Researcher: How does a small helical binder cover a greasy patch rich in methionine and leucine while accommodating the charges around it?

The target is an Rrf2 family transcriptional regulator from unclassified Spirochaetota: MKMPTKLRYGLRFMANIAEYYGRNELISISHIAEEEQISNKYLEQIISSFVKAGFIKGNRGKGGGYKLIKDPKKISIYDISSALGEDMTFVPCVRGVKNCYRKAKKRCAVGDFWHEMSDQVVDLMKNRSLNDLLVKN

The starting binder is: RTRAELRRELERLAAEFDYLARNFPLTREEREFGRFLLDEFREEIEEGFVGASFYGLLFSTYLELLEKKYRANQ

Here is the predicted structure of the unmutated complex.
């Protein structure tokens, strides 16, 4: 089992750009890619998702860059995961029923422990903001 | 939290996980997921990720649930 790669790098990207929140400057893709050791190609996919979700704004090209436009206190870790389309894929009980995580109709055959673990992870992600990553290291 | 503080927390949680793995019949999946969370926390500490403590929270939460499961059966 492993943390979905998009979520791991998405968290690194968002934490990086959030440190510049309120500085009125654009941060280049190359700067973040080098600093966080993410390939430029992969980072562009992540950026596309966050632009679509309304978290960041900017442009590509020479002299371009991105900035965080939504208050990091109002972006939960869960919001970041949702924007990337990465939802609970690293807990075992979710993988067995990937396309129907807890459809209201029936409980899946996976044990109650993994269901509780998945619920706790979702709760943790919903109750922690991007700002919490910056302040409470 | 400094990197040194996070490493001490990792060592504490790793020892707790080792204790649970030695004293209770964890399933293969339970052992593998605990090792996964331990490795993720360690990696983010060594990478210097400012939010590394979030991975520590995931790991500690998992260990609490493991303990609850296996001690409730006593």
């Amino acid at each position: 089992m492993k943390m979905p790669t998009k979520l791991r790098y998405g968290l690194r990207f968002m934490a990086n750009i959030a440190e510049y929140y309120g500085r009125n400057e654009l941060i280049s893709i190359s700067h973040i890619a080098e600093e966080e050791q993410i390939s430029n190609k992969y980072l562009e996919q992540i950026i596309s998702s966050f632009v679509k979700a309304g978290f960041i704004k900017g442009n590509r090209g020479k002299g371009g860059g991105y900035k965080l436009i939504k208050d990091p206190k109002k972006i939960s870790i869960y919001d970041i995961s949702s924007a990337l389309g990465e939802d609970m894929t690293f807990v075992p009980c979710v993988r067995g029923v990937k396309n129907c995580y807890r459809k209201a109709k029936k409980r899946c055959a996976v044990g109650d422990f993994w269901h509780e673990m998945s619920d706790q992870v979702v709760d943790l992600m919903k109750n922690r903001s991007l700002n919490d990553l910056l302040v409470k290291n | 939290r400094t990197r040194a503080e996070l490493r001490r927390e990792l060592e504490r949680l790793a020892a707790e996980f080792d204790y649970l793995a030695r004293n209770f019949p964890l399933t293969r999946e339970e052992r593998e997921f605990g090792r996964f969370l331990l490795d993720e926390f360690r990696e983010e500490i060594e990478e210097g990720f400012v939010g590394a403590s979030f991975y520590g929270l995931l790991f500690s939460t998992y260990l609490e649930l493991l303990e609850k499961k296996y001690r409730a059966n006593q």

Modeller: Every structure and binding outcome here is predicted, and none is measured.

Researcher: Evaluate the binder with valine in place of Glu29, alanine in place of Phe54 and isoleucine in place of Leu58. On the target, the glutamate grazes Trp114, the phenylalanine meets Ile77, Arg128 and Leu133, and the leucine meets Val121.

Modeller: It probably falls far below the parent, our best design so far, with no reliable pose. Alanine may leave a hydrophobic hollow unfilled.

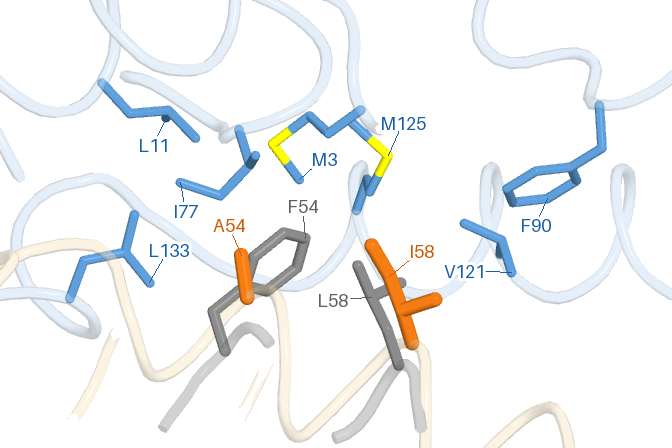
Alanine in place of Phe54 and isoleucine in place of Leu58 near target Ile77 and Val121, with old side chains gray, new ones orange and target residues blue. Each close-up shows one of several predicted models, with close polar atoms joined by dashes; the description keeps to bonds found in a majority of the models.

Researcher: Could methionine in place of Leu37, serine in place of Glu43 and alanine in place of Ser53 boost binding? The originals only brush target Met117, Arg8, Arg12 and Asn137.

Modeller: No, predicted binding drops sharply, leaving no dependable pose. Such faint contacts don't explain it.

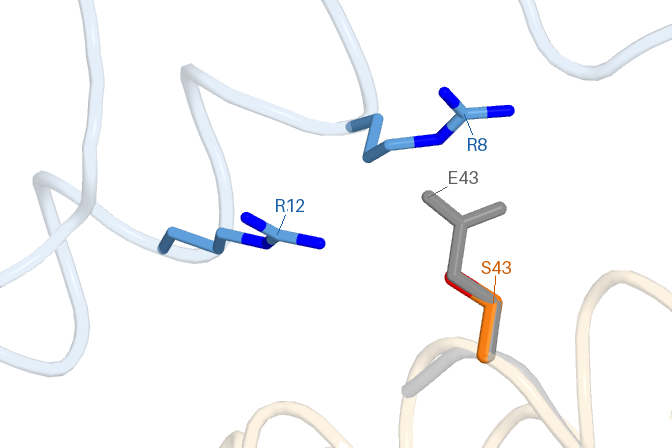
Serine in place of Glu43, overlaid on the parent's pose near target Arg8 and Arg12.

Researcher: Would isoleucine in place of Phe33, tyrosine in place of Phe36 and lysine in place of Ser53 bind better or worse? Both rings meet target Met1 and Phe90, the first also reaching Trp114 and Met117.

Modeller: Far worse, as modelled, with no settled placement. Branched isoleucine may not cover what a flat ring does.

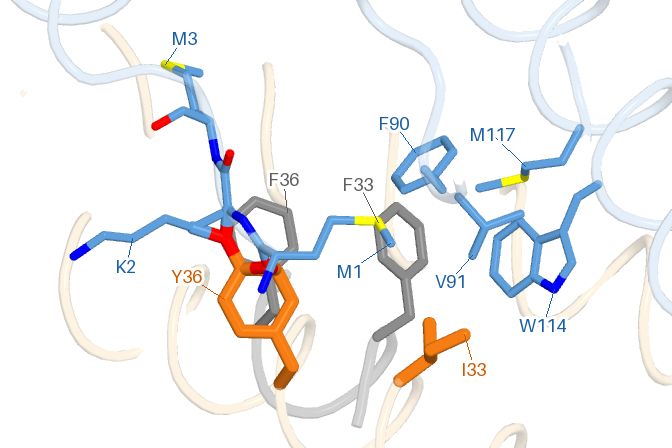
Isoleucine in place of Phe33 and tyrosine in place of Phe36, near target Met1, Phe90 and Trp114.

Researcher: Assess leucine in place of Glu47, serine in place of Thr61 and phenylalanine in place of Tyr62. The originals touch target Arg12, Leu124 and the Phe113 patch, respectively.

Modeller: It probably underperforms badly, and its pose is uncertain. Losing threonine's methyl group may contribute.

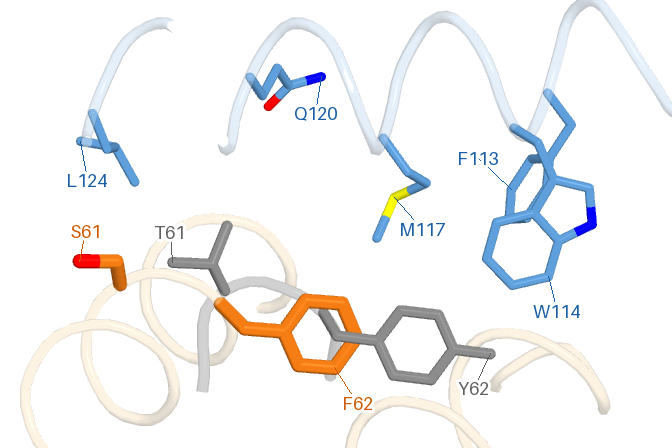
Phenylalanine in place of Tyr62 and serine in place of Thr61, near target Phe113 and Leu124.

Researcher: Could arginine in place of Glu29, methionine in place of Phe33 and tryptophan in place of Tyr55 help? The first two border target Trp114, and the tyrosine rests on Met3.

Modeller: No, binding likely weakens. In a different pose, arginine pairs with target Glu116, methionine meets Met117 and Gln120, and tryptophan meets Met88. The lost phenyl ring may have anchored the original orientation.

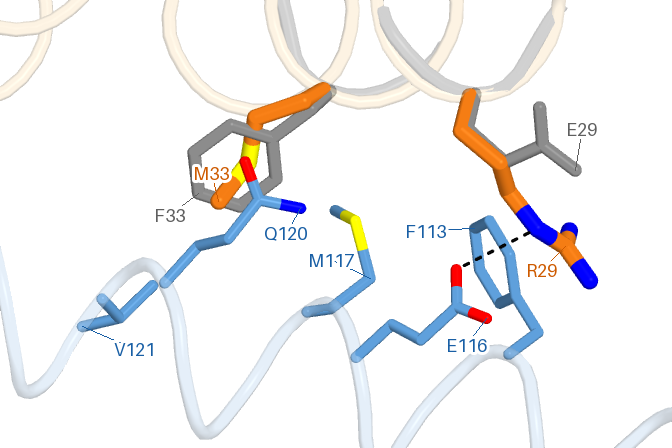
Methionine in place of Phe33 and arginine in place of Glu29 near target Glu116 and Met117, with the parent overlaid on the new pose.

Researcher: Is lysine in place of Glu40, with proline in place of Phe49 and leucine in place of Tyr62, better or worse? The glutamate pairs with target Arg8, while the rings lie by Leu11 and Trp114.

Modeller: Predicted to be far worse, without a credible pose. Reversing a charge and removing two rings could each cost binding.

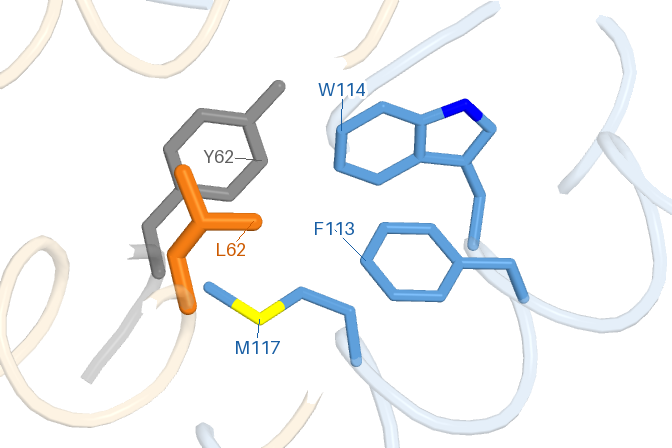
Leucine in place of Tyr62, near target Phe113, Trp114 and Met117.

Researcher: Evaluate glutamate in place of Arg1, tryptophan in place of Glu44 and asparagine in place of Ser53. The old glutamate bridges target Arg8 and Arg12; the others border Asn137.

Modeller: It probably trails far behind, with no clear docking. Tryptophan may be too bulky beside those arginines.

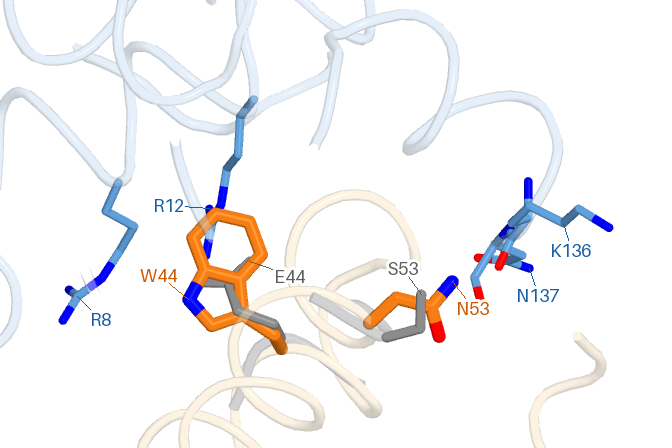
Tryptophan in place of Glu44 and asparagine in place of Ser53, overlaid on the parent's pose near target Arg8, Arg12 and Asn137.

Researcher: Could valine in place of Arg3, serine in place of Gly48 and isoleucine in place of Leu58 boost binding? Only the leucine has a steady contact, with target Val121.

Modeller: Yes, binding likely improves, and this becomes the parent. The pose shifts: serine meets target Arg12, isoleucine touches Phe90 and Val121, and binder Arg1 gains a backbone hydrogen bond to target Lys136. Better seating may explain it, though no substitution is isolated.

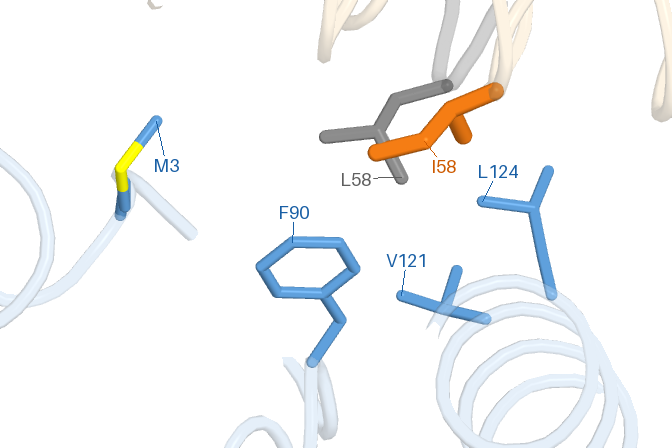
Isoleucine in place of Leu58, near target Phe90 and Val121.

Researcher: Would lysine in place of Glu44, lysine in place of Ser48 and leucine in place of Phe54 fare better or worse? The originals contact target Arg8, Arg12 and the Ile77 pocket, respectively.

Modeller: Far worse in prediction, with no trustworthy pose. The arginines may repel the lysines, and leucine may underfill the pocket.

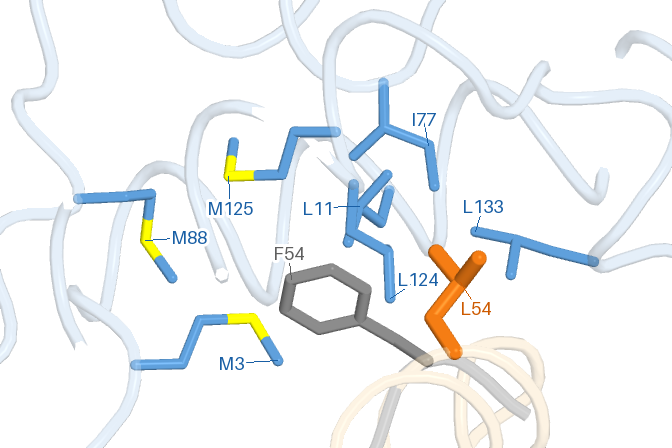
Leucine in place of Phe54, overlaid on the parent's pose near target Met3, Ile77 and Met125.

Researcher: Assess arginine in place of Glu29, serine in place of Phe36 and glycine in place of Glu44. Their target partners are Val110 and Phe113, Met1 and Lys2, and Arg8.

Modeller: It probably matches the parent, which stays. Arginine meets target Trp114, serine hydrogen-bonds to Met1's backbone, and glycine has no steady partner. New contacts may offset the lost salt bridge.

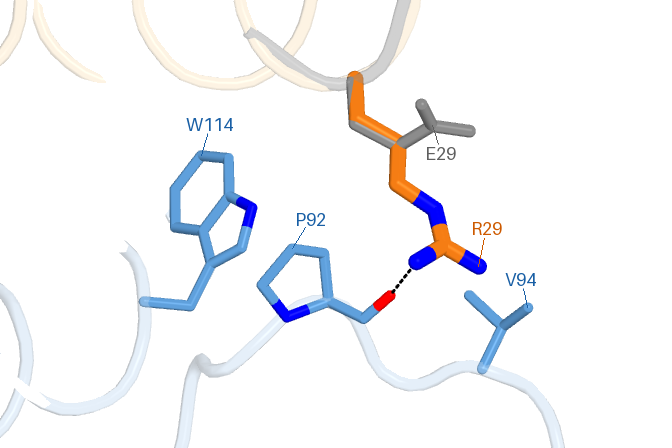
Arginine in place of Glu29 near target Trp114, with the parent overlaid on the new pose.

Researcher: Could threonine in place of Glu32, aspartate in place of Phe36 and isoleucine in place of Thr61 help? The originals respectively graze target Trp114, cover Met1 and Lys2, and touch Leu124.

Modeller: Yes, binding likely strengthens, and all three carry forward. Isoleucine contacts target Gln120 and Leu124, while the other two make no steady contact. A larger nonpolar side chain plausibly suits this greasy helix, though it cannot take sole credit.

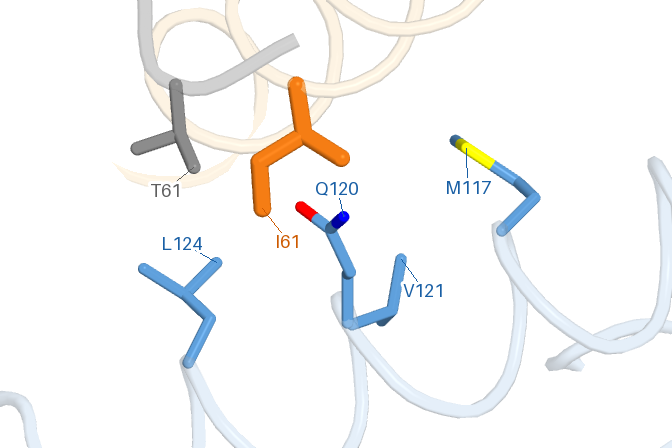
Isoleucine in place of Thr61, near target Gln120 and Leu124.

Researcher: Is tyrosine in place of Leu10, with leucine in place of Gly51 and phenylalanine in place of Tyr62, better or worse? The first has no steady partner, the second grazes target Met3, and the third meets Phe113, Trp114 and Met117.

Modeller: Neither; predicted binding is level, so the parent stays. Leucine reaches target Arg8, Leu11 and Arg12. Phenylalanine keeps all the ring's partners, suggesting the hydroxyl is dispensable.

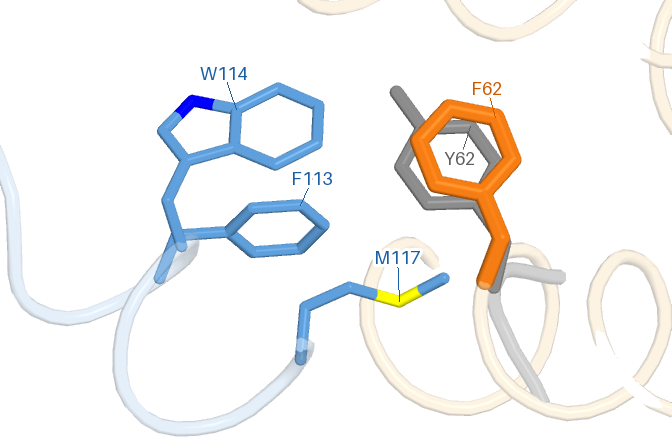
Phenylalanine in place of Tyr62, near target Phe113, Trp114 and Met117.

Researcher: Evaluate glutamine in place of Glu44, phenylalanine in place of Ser48 and arginine in place of Leu65. The first two contact target Arg12; the leucine meets Phe113, Glu116 and Met117.

Modeller: It probably underperforms greatly. The binder docks differently, its arginine pairing with target Glu19 and Glu36 while the other two lose contact. Charge may be unwelcome on the original hydrophobic patch.

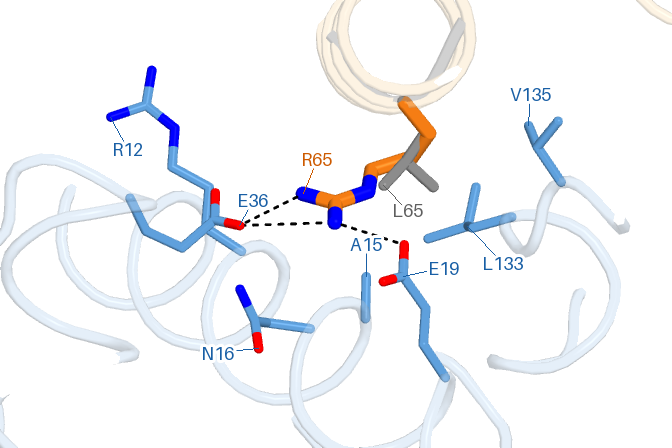
Arginine in place of Leu65 near target Glu19 and Glu36, with the parent overlaid on the new pose.

Researcher: Could phenylalanine in place of Leu37, tyrosine in place of Phe54 and methionine in place of Leu66 boost binding? The originals respectively skim target Met1, occupy the Ile77 pocket and touch Phe113.

Modeller: No, binding likely falls steeply. Tyrosine reaches target Leu7 and Leu11, while the others keep their partners. Burying a hydroxyl among nonpolar groups may be costly.

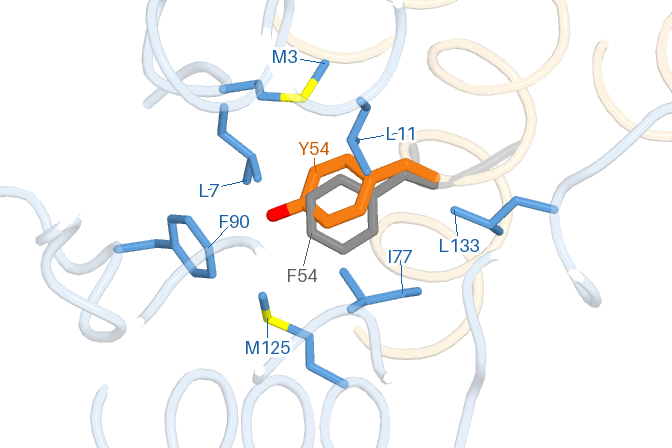
Tyrosine in place of Phe54, near target Leu7, Leu11 and Ile77.

Researcher: Would tyrosine in place of Phe54 beat the parent alongside glutamate in place of Arg1 and glutamine in place of Leu65? The arginine bonds to target Lys136 through its backbone, and the leucine covers the Phe113 patch.

Modeller: It is predicted to be far worse. The backbone bond survives, tyrosine enters the same pocket, and glutamine keeps target Phe113 and Met117 but loses Glu116. Polar groups on greasy surfaces again seem likely culprits.

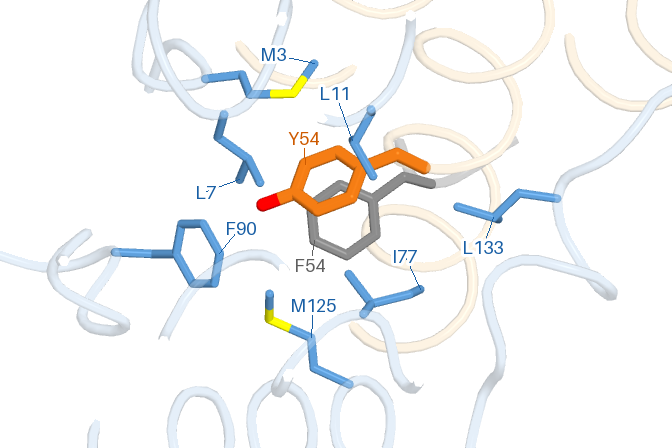
Tyrosine in place of Phe54, near target Met3, Leu7 and Ile77.

Researcher: Assess asparagine in place of Phe33, tyrosine in place of Phe49 and isoleucine in place of Leu66. The first spans target Met1, Pro92, Trp114 and Met117, the second Leu133 through Val135, and the third touches Phe113.

Modeller: This step probably falls far short. Asparagine retains only target Trp114, tyrosine loses Leu133, and isoleucine keeps Phe113. A small amide seems a poor replacement for a bridging ring.

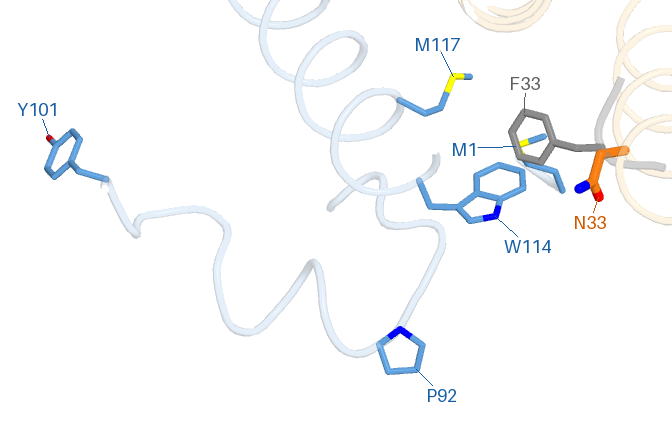
Asparagine in place of Phe33, near target Pro92, Trp114 and Met117.

Researcher: Could lysine in place of Glu40, valine in place of Ile61 and phenylalanine in place of Leu65 help? Their target partners include Lys2, Leu124 and Phe113, respectively.

Modeller: No, binding likely declines. Lysine only skims the target, valine keeps its partners, and phenylalanine trades target Phe113 for Gln120. Charge repulsion or poorer fit could be responsible.

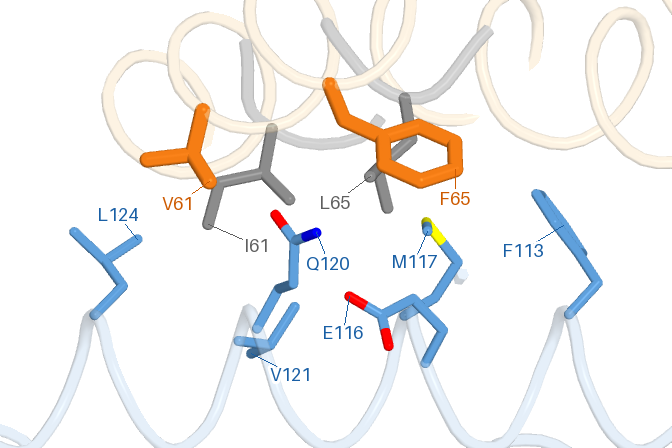
Phenylalanine in place of Leu65 and valine in place of Ile61, near target Phe113, Gln120 and Leu124.

Researcher: Would glutamine in place of Leu37, aspartate in place of Glu40 and alanine in place of Ile58 bind better or worse? The glutamate touches target Lys2, and the others border Met1.

Modeller: Worse, as computed. Glutamine and aspartate hydrogen-bond to the backbone of target Met1 and Lys2, but alanine hardly reaches the target. The new bonds may not repay the lost packing.

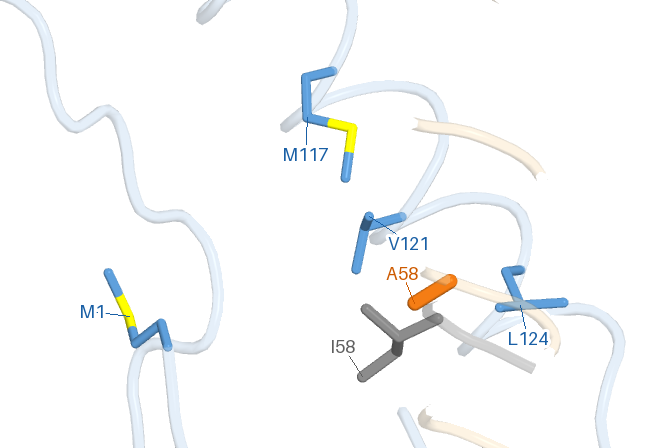
Alanine in place of Ile58, near target Met1, Met117 and Val121.

Researcher: Which design is best overall?

Modeller: The current parent, predicted to bind far better than the start, with a confident interface. It carries Val3, Ser48 and Ile58 from one step, and Thr32, Asp36 and Ile61 from another.

Its sequence is: RTVAELRRELERLAAEFDYLARNFPLTREERTFGRDLLDEFREEIEESFVGASFYGLIFSIYLELLEKKYRANQ

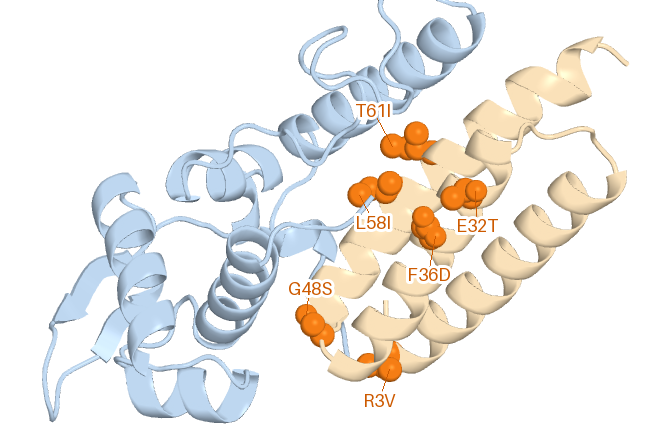
The final complex, with the target pale blue, the binder pale orange and side chains changed from the start as orange spheres.

Researcher: What does this target want from a binder?

Modeller: The predictions favor a closely fitted nonpolar face, though grouped substitutions make each preference an inference. Binder Phe33 spans target Met1, Pro92, Trp114 and Met117, and binder Phe54 fills the pocket at target Ile77; every variant replacing either ring fares worse. Binder Ile58, Ile61 and Leu65 supply aliphatic bulk, while position 62 suits an aromatic ring, with or without a hydroxyl.

Binder positions 29 and 36 look more forgiving, and acidic or small residues suit the rim by target Arg8 and Arg12. The predictions disfavor positive charge beside that rim, smaller side chains in the core, and polar groups against the greasy patch.